# Side-chain swaps in a nanobody against a DUF4160 protein

The target is a DUF4160 domain-containing protein from the Terrabacteria group.

Target sequence: MPQIFRMGEYWIYFWTNENKPIEPIHVHIAKGKPSENATKVWITSAGNCLLCNNNSRIPSHTLRNIMRMVEARSGDIIQKWFTYFGEISYYC

Starting nanobody, numbered sequentially along the chain: QLQLVESGGGLVQAGGSMRLSCAASRNIRNDPMGWHRQAPGKQRELVAKIIGSTPDYADSVKGRFTISRDNTKNTVYLQMNSLKVEDTAVYYCAALDLKYRTFYWGQGTQVTVSS

Computed backbone of the complex, before any changes:
């Protein structure tokens, strides 16, 4: 499970062993540790974020700031995703 | 738009060797590239990838297959040695255009390994 970066207490990551079939590129956001109820965000082909769900109930202002950082790092995330899966599709 | 055209597939006896080529329609420099394969009745699987000059391989082909690129020819190769019947599949070239975040597949080339 690659950890991409941290923002305060939040980890931004994706699972490498639970994408079967491989989903469109996304990241999870969790406070403290990775969890099954993590917030999920799609990475778009334009390099933006689209919120899938906020299941871990991250406060709105914090979530917006994390999503801006994900957008800023979208190139790195895309390349790391390719490193594990060898292919990429986009939700939008 | 990037086009990828695979070539070099065919029939080969087990234990033999074969080289696949994937010609890109434009400069592929350091773009991540890869080879996937799909055997009849199976899901497509990653075989090998190269990011910059750094290769990586699926466990099932390590030590037998080599991915390389020649940027002067805009071509990525898969050298396949010590071929086994289970290597029989359609092999697909793939590329990630990092600049435009666009992922491309080739049309595939058949590799058949006979015993």

All structures and effects on binding described here come from computational prediction, not from experiment.

## Proline 32 to serine, leucine 98 to isoleucine, arginine 101 to tyrosine

With these three swaps on the binder, predicted binding is far down against the parent, here the starting nanobody. In the parent, Pro32 in CDR1 rests on target Phe82, and Leu98 in CDR3 on target Gln79. Binder Arg101 lies against target Gly47 and Ile78 and hydrogen-bonds to Ser74 and, through its own backbone, Tyr90. The variant cannot be placed reliably, and no single swap can be blamed.

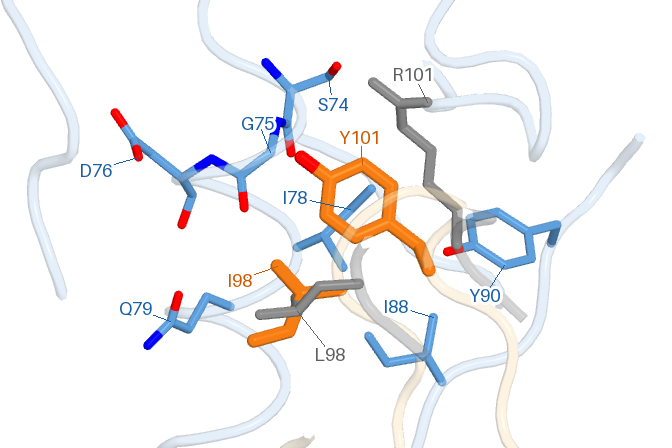
Arginine 101 to tyrosine and leucine 98 to isoleucine on the parent's pose, with old side chains gray, new ones orange and target residues, including Ile78, Gln79 and Tyr90, blue. The close-ups each come from a single predicted structure, whose polar contacts are dashed; the text goes by what most predictions agree on, which may be fewer bonds.

## Leucine 98 to aspartate

The leucine 98 to aspartate swap greatly reduces predicted affinity. Leucine packs against target Gln79, whereas the variant has no dependable binding mode. A short, charged side chain is probably a poor substitute against this helix.

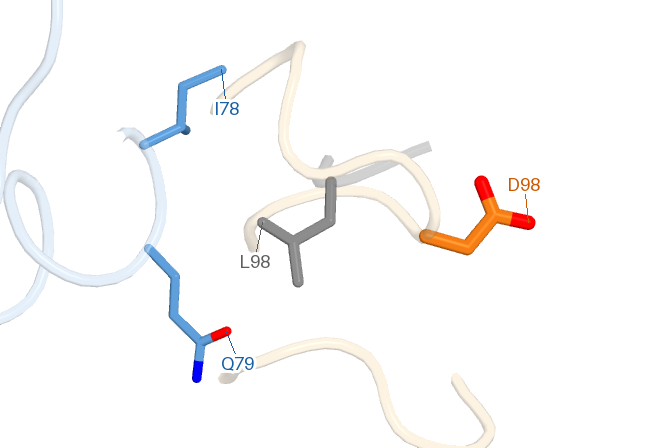
Leucine 98 to aspartate, beside target Ile78 and Gln79.

## Tyrosine 100 to asparagine

Changing tyrosine 100 to asparagine is predicted to make the nanobody bind better. Either residue only grazes target Ser45, but the neighboring binder Arg101 gains hydrogen bonds to the backbone of target Ser45 and Ala46, plus packing on Ala46. The benefit may therefore be indirect, through how CDR3 settles. This design becomes the parent.

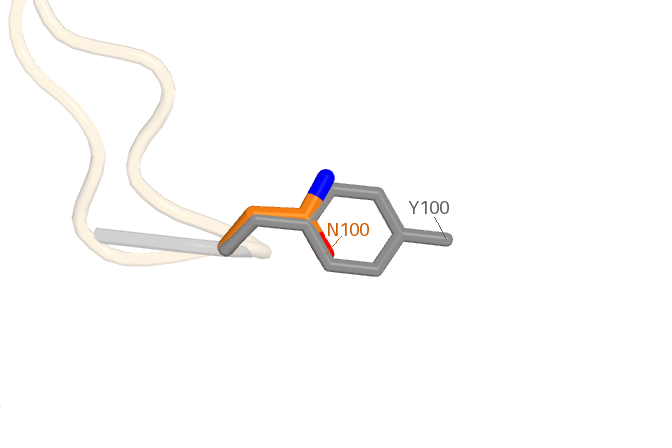
Tyrosine 100 to asparagine, with no target residue near enough to draw.

## Alanine 94 to tyrosine

The alanine 94 to tyrosine variant is dropped, with far worse predicted binding. Ala94, at the base of CDR3, has no persistent target contact, and the variant yields no trustworthy complex. Lost contacts cannot explain this; the ring may simply lack room.

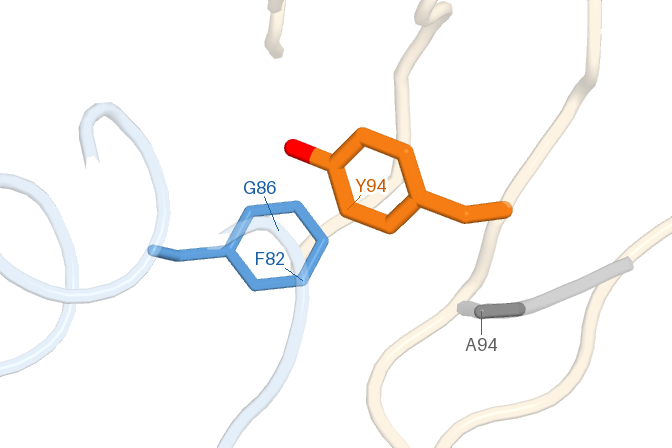
Alanine 94 to tyrosine, near target Phe82 and Gly86.

## Phenylalanine 103 to tyrosine

For the phenylalanine 103 to tyrosine variant, predicted affinity falls steeply. The parent's CDR3 ring nestles against target Phe82, Gly86, Glu87 and Ile88. One added hydroxyl leaves the pose uncertain, suggesting a snug site with no space or partner for a polar group.

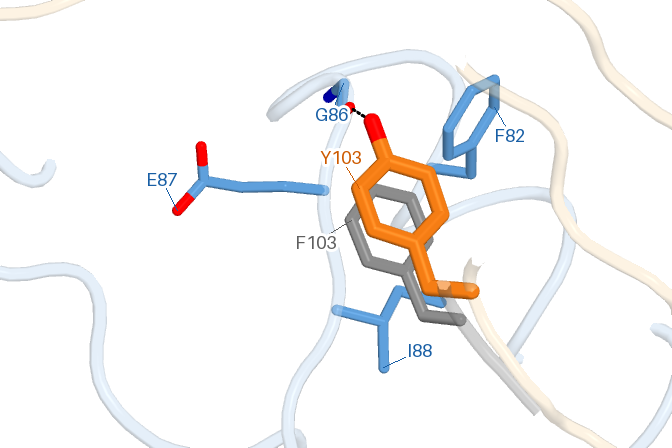
Phenylalanine 103 to tyrosine, among target Phe82, Gly86, Glu87 and Ile88.

## Glycine 34 to glutamate

Glycine 34 to glutamate on the binder sends predicted binding sharply down. Gly34 in CDR1 just brushes target Phe82, and the variant finds no convincing fit. Glutamate would plausibly force bulk and charge against that aromatic ring.

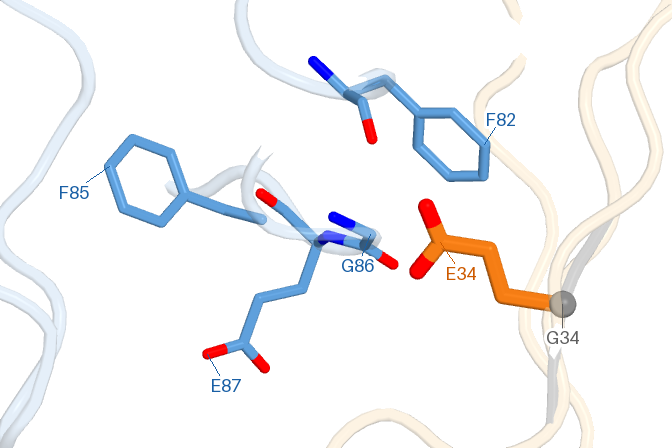
Glycine 34 to glutamate on the parent's pose, near target Phe82, Phe85, Gly86 and Glu87.

## Arginine 101 to alanine

The arginine 101 to alanine swap severely reduces computed affinity. Arginine hydrogen-bonds to the backbone of target Ser45 and Ala46 and lies along Ala46, Gly47 and Ile78. A methyl group cannot span these contacts, which likely explains why the variant has no secure placement.

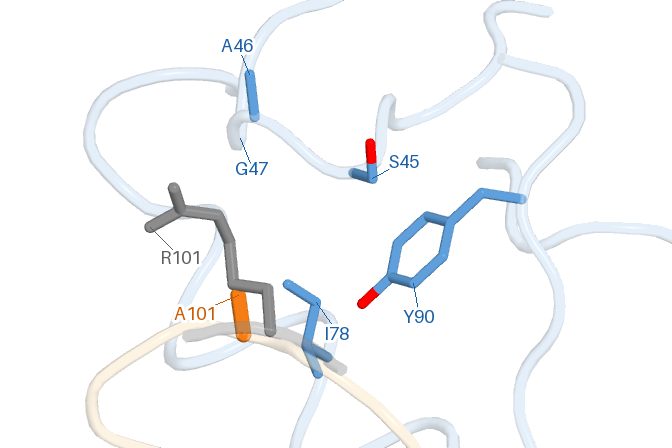
Arginine 101 to alanine, with target Ser45, Ala46, Gly47, Ile78 and Tyr90.

## Proline 32 to asparagine, isoleucine 51 to valine, asparagine 100 to tyrosine

Together, these swaps are predicted to make the nanobody bind far worse. In the parent, Pro32 meets target Phe82, Ile51 in CDR2 meets target Phe82 and Thr83, and Asn100 skims target Ser45. The variant's contacts are too uncertain to read. Restoring Tyr100 undoes an earlier gain and may contribute, but its effect is not isolated here.

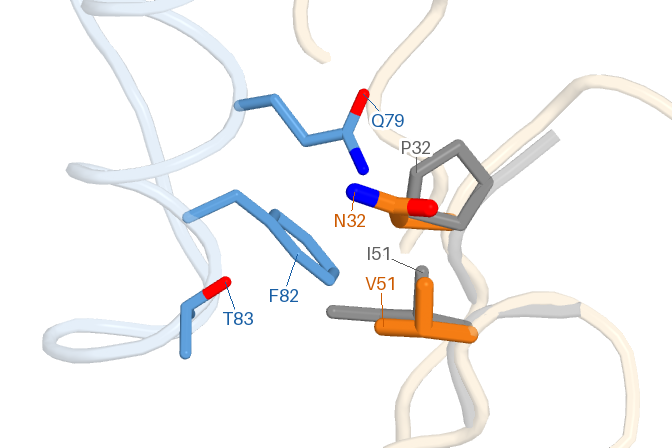
Isoleucine 51 to valine and proline 32 to asparagine on the parent's pose, near target Gln79, Phe82 and Thr83.

## Proline 32 to asparagine, methionine 33 to leucine, isoleucine 51 to valine

This triple variant is predicted to bind better and is kept as the parent. Binder Asn32 retains the packing on target Phe82 and adds a hydrogen bond to Gln79, a natural partner for another amide. Binder Val51 touches target Gln79 and Phe82 instead of Phe82 and Thr83, while Leu33, like methionine, scarcely reaches target Phe82. Binder Leu98 also gains contact with target Ile78.

Two of these swaps appear in the previous design, so the opposite outcomes trace to position 33, position 100 or both. A losing combination does not condemn each of its members.

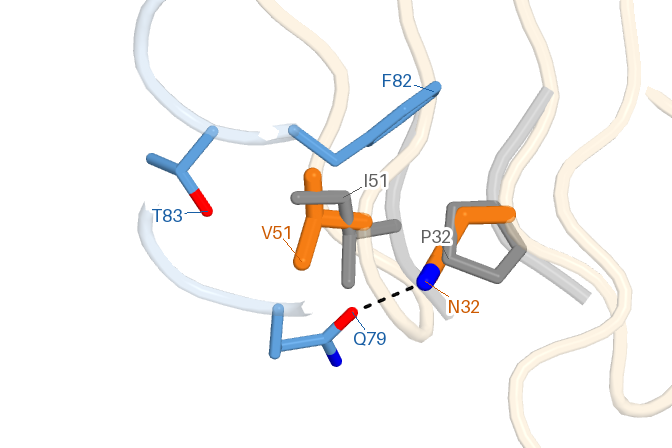
Isoleucine 51 to valine and proline 32 to asparagine, beside target Gln79, Phe82 and Thr83.

## Lysine 49 to tyrosine

For the lysine 49 to tyrosine variant, modelled affinity falls far below the parent's. Lys49 in CDR2 lies across target Phe82 and Thr83 and hydrogen-bonds to the Thr83 backbone. No reliable complex emerges with tyrosine, whose broad, rigid ring may not fit where a flexible chain does.

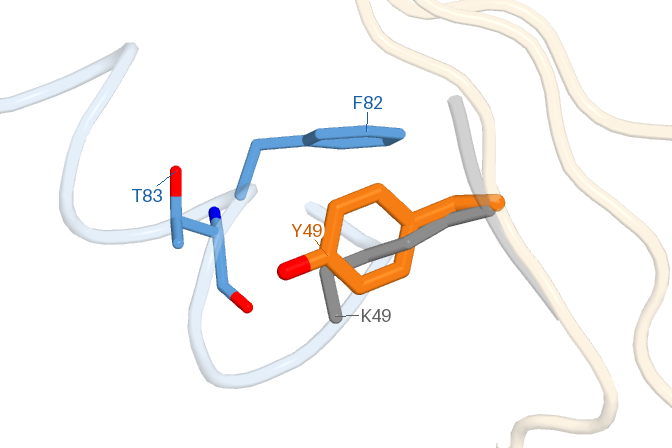
Lysine 49 to tyrosine on the parent's pose, against target Phe82 and Thr83.

## Threonine 102 to lysine

Threonine 102 to lysine on the binder brings predicted binding up. At this CDR3 position threonine makes no lasting contact, and lysine only brushes target Tyr90, too little to explain the gain. Lys102 is carried forward.

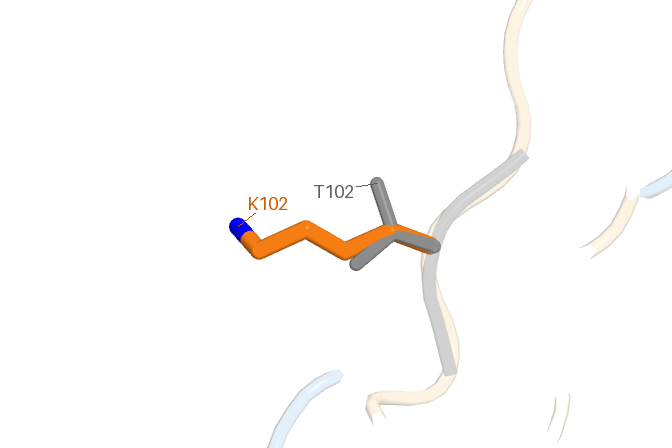
Threonine 102 to lysine, with no target residue within drawing range.

## Arginine 101 to glutamine

The arginine 101 to glutamine swap greatly reduces expected affinity. Arginine reaches from target Ile78 to the backbone of Ser45 and Ala46, while the variant's placement is unresolved. Glutamine can donate hydrogen bonds but is shorter and uncharged, so polarity alone seems insufficient.

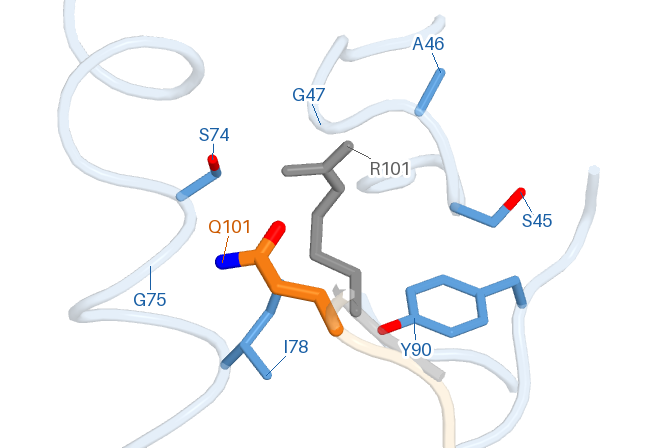
Arginine 101 to glutamine on the parent's pose, near target Ser45, Ala46, Ile78 and Tyr90.

## Glycine 52 to tyrosine

Changing glycine 52 to tyrosine makes little difference to predicted binding. Neither residue holds a contact with the target, so this CDR2 position probably has room to spare. The parent keeps glycine.

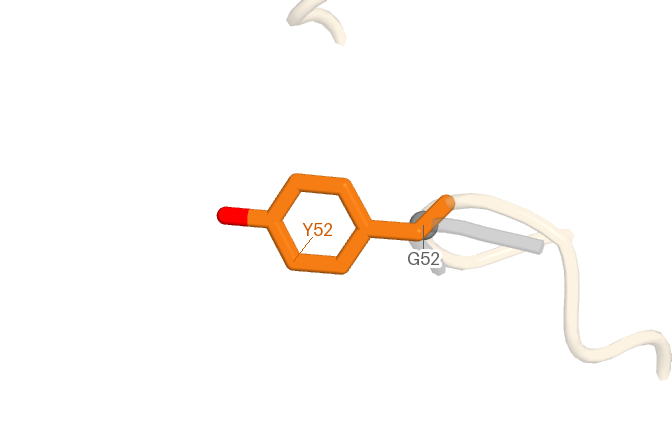
Glycine 52 to tyrosine, with no target residue close enough to show.

## Valine 51 to leucine, leucine 98 to histidine, arginine 101 to valine

This triple variant is dropped, as it is predicted to bind far worse. The parent's Val51 sits on target Phe82, its Leu98 on target Ile78 and Gln79, and its Arg101 along the target's Ser45 loop. The variant gives no credible pose. Losing arginine could suffice, judging from the alanine and glutamine designs, though the other swaps may add to the damage.

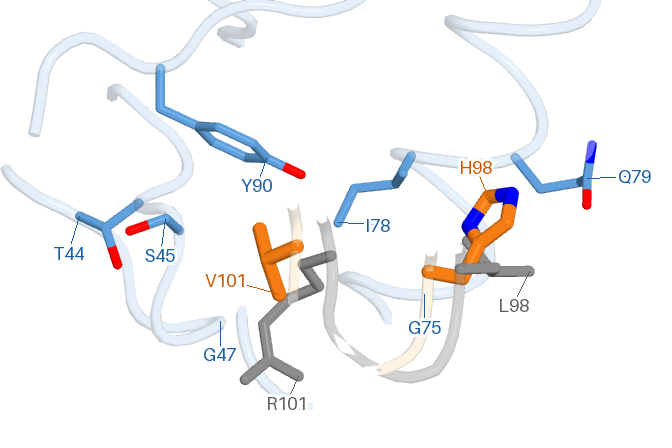
Arginine 101 to valine and leucine 98 to histidine on the parent's pose, near target Ser45, Ile78, Gln79 and Tyr90.

## Lysine 49 to isoleucine, glycine 52 to tyrosine, serine 53 to aspartate

With these three CDR2 swaps, predicted affinity rises, and the design becomes the parent. Ile49 gives up lysine's hydrogen bond but still packs against target Phe82 and Thr83. Binder positions 52 and 53 make no stable contact before or after.

Isoleucine may cover this patch without the cost of burying a charge. Tyr52 is about neutral alone, but the contributions of Ile49 and Asp53 cannot be separated.

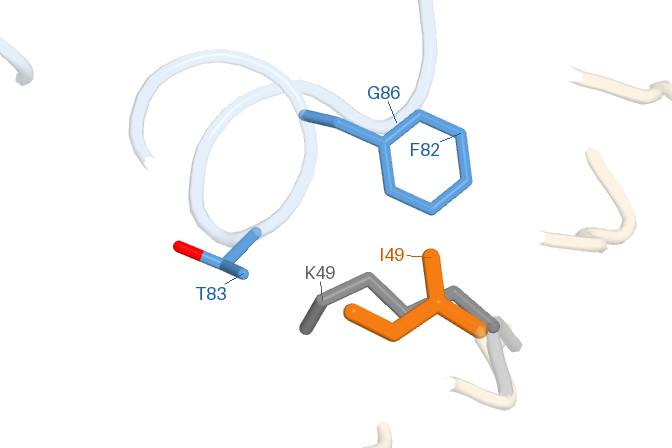
Lysine 49 to isoleucine, beside target Phe82, Thr83 and Gly86.

## Asparagine 32 to proline, isoleucine 49 to lysine, lysine 102 to threonine

With these three reversions on the binder, computed binding is far down. Pro32 still touches target Phe82 but loses the hydrogen bond to Gln79, and Thr102 loses the faint contact with target Tyr90. Lys49 regains its bond to the backbone of target Thr83, and binder Gln43 now touches target Lys20, yet neither compensates. The parent's three residues evidently matter as a group, although their shares are unknown.

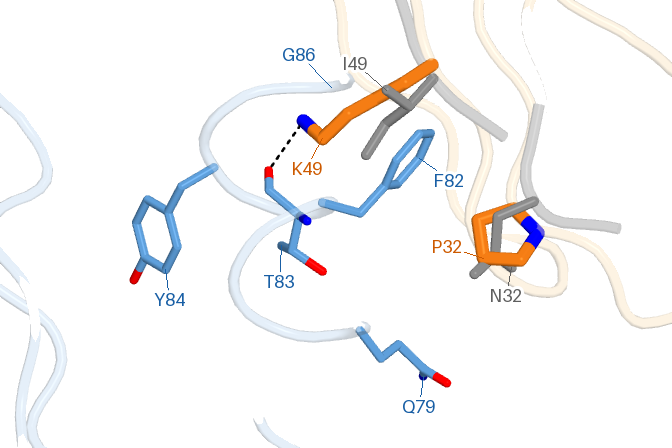
Isoleucine 49 to lysine and asparagine 32 to proline, with target Gln79, Phe82 and Thr83.

## Leucine 33 to tryptophan, glycine 34 to isoleucine, isoleucine 49 to threonine

These swaps together strongly reduce predicted affinity. Ile34 presses on target Phe82 and Thr83, where glycine hardly reaches, while binder Ala94 gains contact with target Phe82 and binder Leu98 with target Gly75. However, binder positions 33, 49 and 51 all lose touch with Phe82, leaving Thr49 on target Thr83 alone. In the framework, His36 and Leu46 lose their packing on target Glu87 and Gly86, respectively.

Bulk at position 34 may wedge the surfaces apart, which would also fit the glutamate result, but no swap is isolated here.

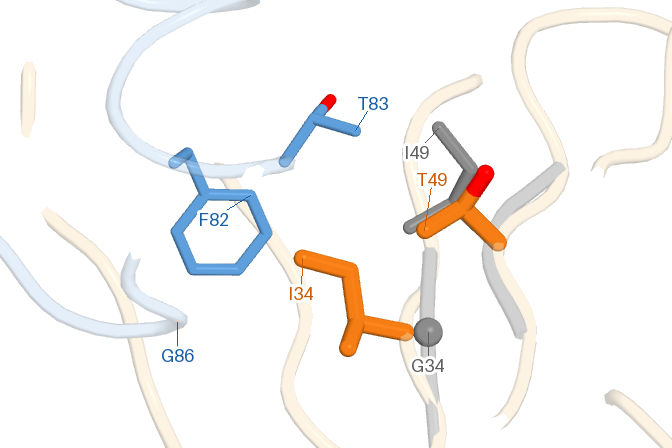
Isoleucine 49 to threonine and glycine 34 to isoleucine, with the parent laid onto the new pose, near target Phe82, Thr83 and Gly86.

## Leucine 98 to lysine

Changing leucine 98 to lysine is predicted to make the nanobody bind far worse. Leucine covers target Ile78 and Gln79, whereas lysine merely grazes Gln79, and binder Asn32 loses its hydrogen bond to that residue. Since aspartate also fares badly, the site appears to need nonpolar packing rather than either charge.

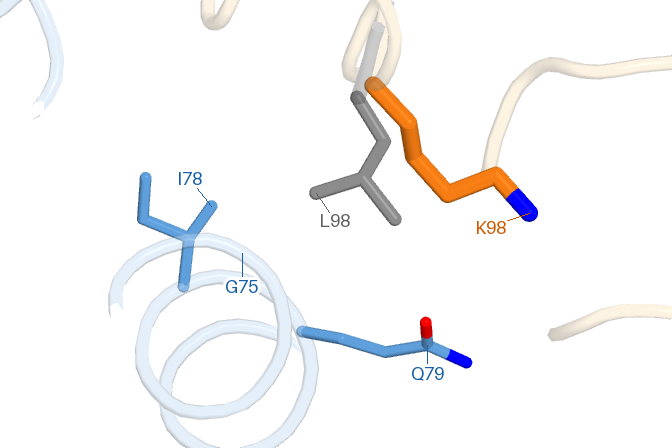
Leucine 98 to lysine, beside target Gly75, Ile78 and Gln79.

## The resulting nanobody

The best design is the one that introduces Ile49, Tyr52 and Asp53, and it inherits Asn32, Leu33, Val51, Asn100 and Lys102. It is predicted to bind far better than the starting nanobody, with a confidently modelled interface.

Final sequence: QLQLVESGGGLVQAGGSMRLSCAASRNIRNDNLGWHRQAPGKQRELVAIIVYDTPDYADSVKGRFTISRDNTKNTVYLQMNSLKVEDTAVYYCAALDLKNRKFYWGQGTQVTVSS

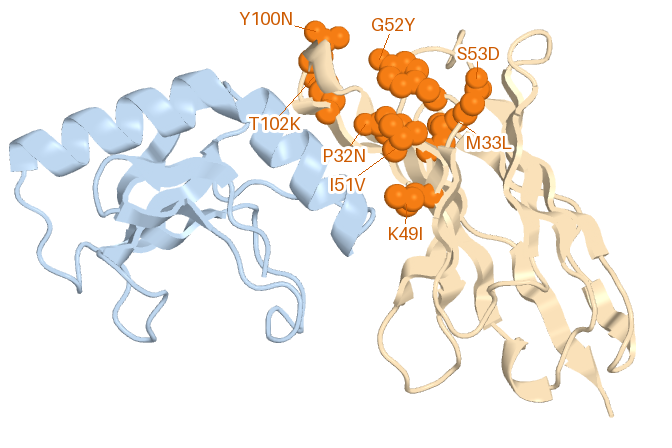
The final complex, with the target pale blue, the binder pale orange and side chains that differ from the start as orange spheres.

## What this target wants from a binder

The predictions favor a largely nonpolar surface around the target helix bearing Ile78, Gln79, Phe82 and Thr83. Binder Ile49, Val51, Leu96 and Phe103 surround target Phe82, and binder Leu98 covers target Ile78 and Gln79. An asparagine at binder position 32 can both touch Phe82 and hydrogen-bond to Gln79.

Polar contacts flank this patch. On one side, the predictions favor arginine at binder position 101, long enough to reach the backbone of target Ser45. On the other, framework His36 bonds to the backbone of target Gly86, and framework Arg44 forms a salt bridge with target Glu87, while binder Leu46 and Trp105 pack alongside; no swap tests these four. Binder Asn100 and Lys102 are also favored, despite little direct contact.

The changes to avoid in the binder, according to the predictions, are replacing Arg101, placing a charge at 98, putting tyrosine at 49, 94 or 103, and probably any substantial enlargement of Gly34.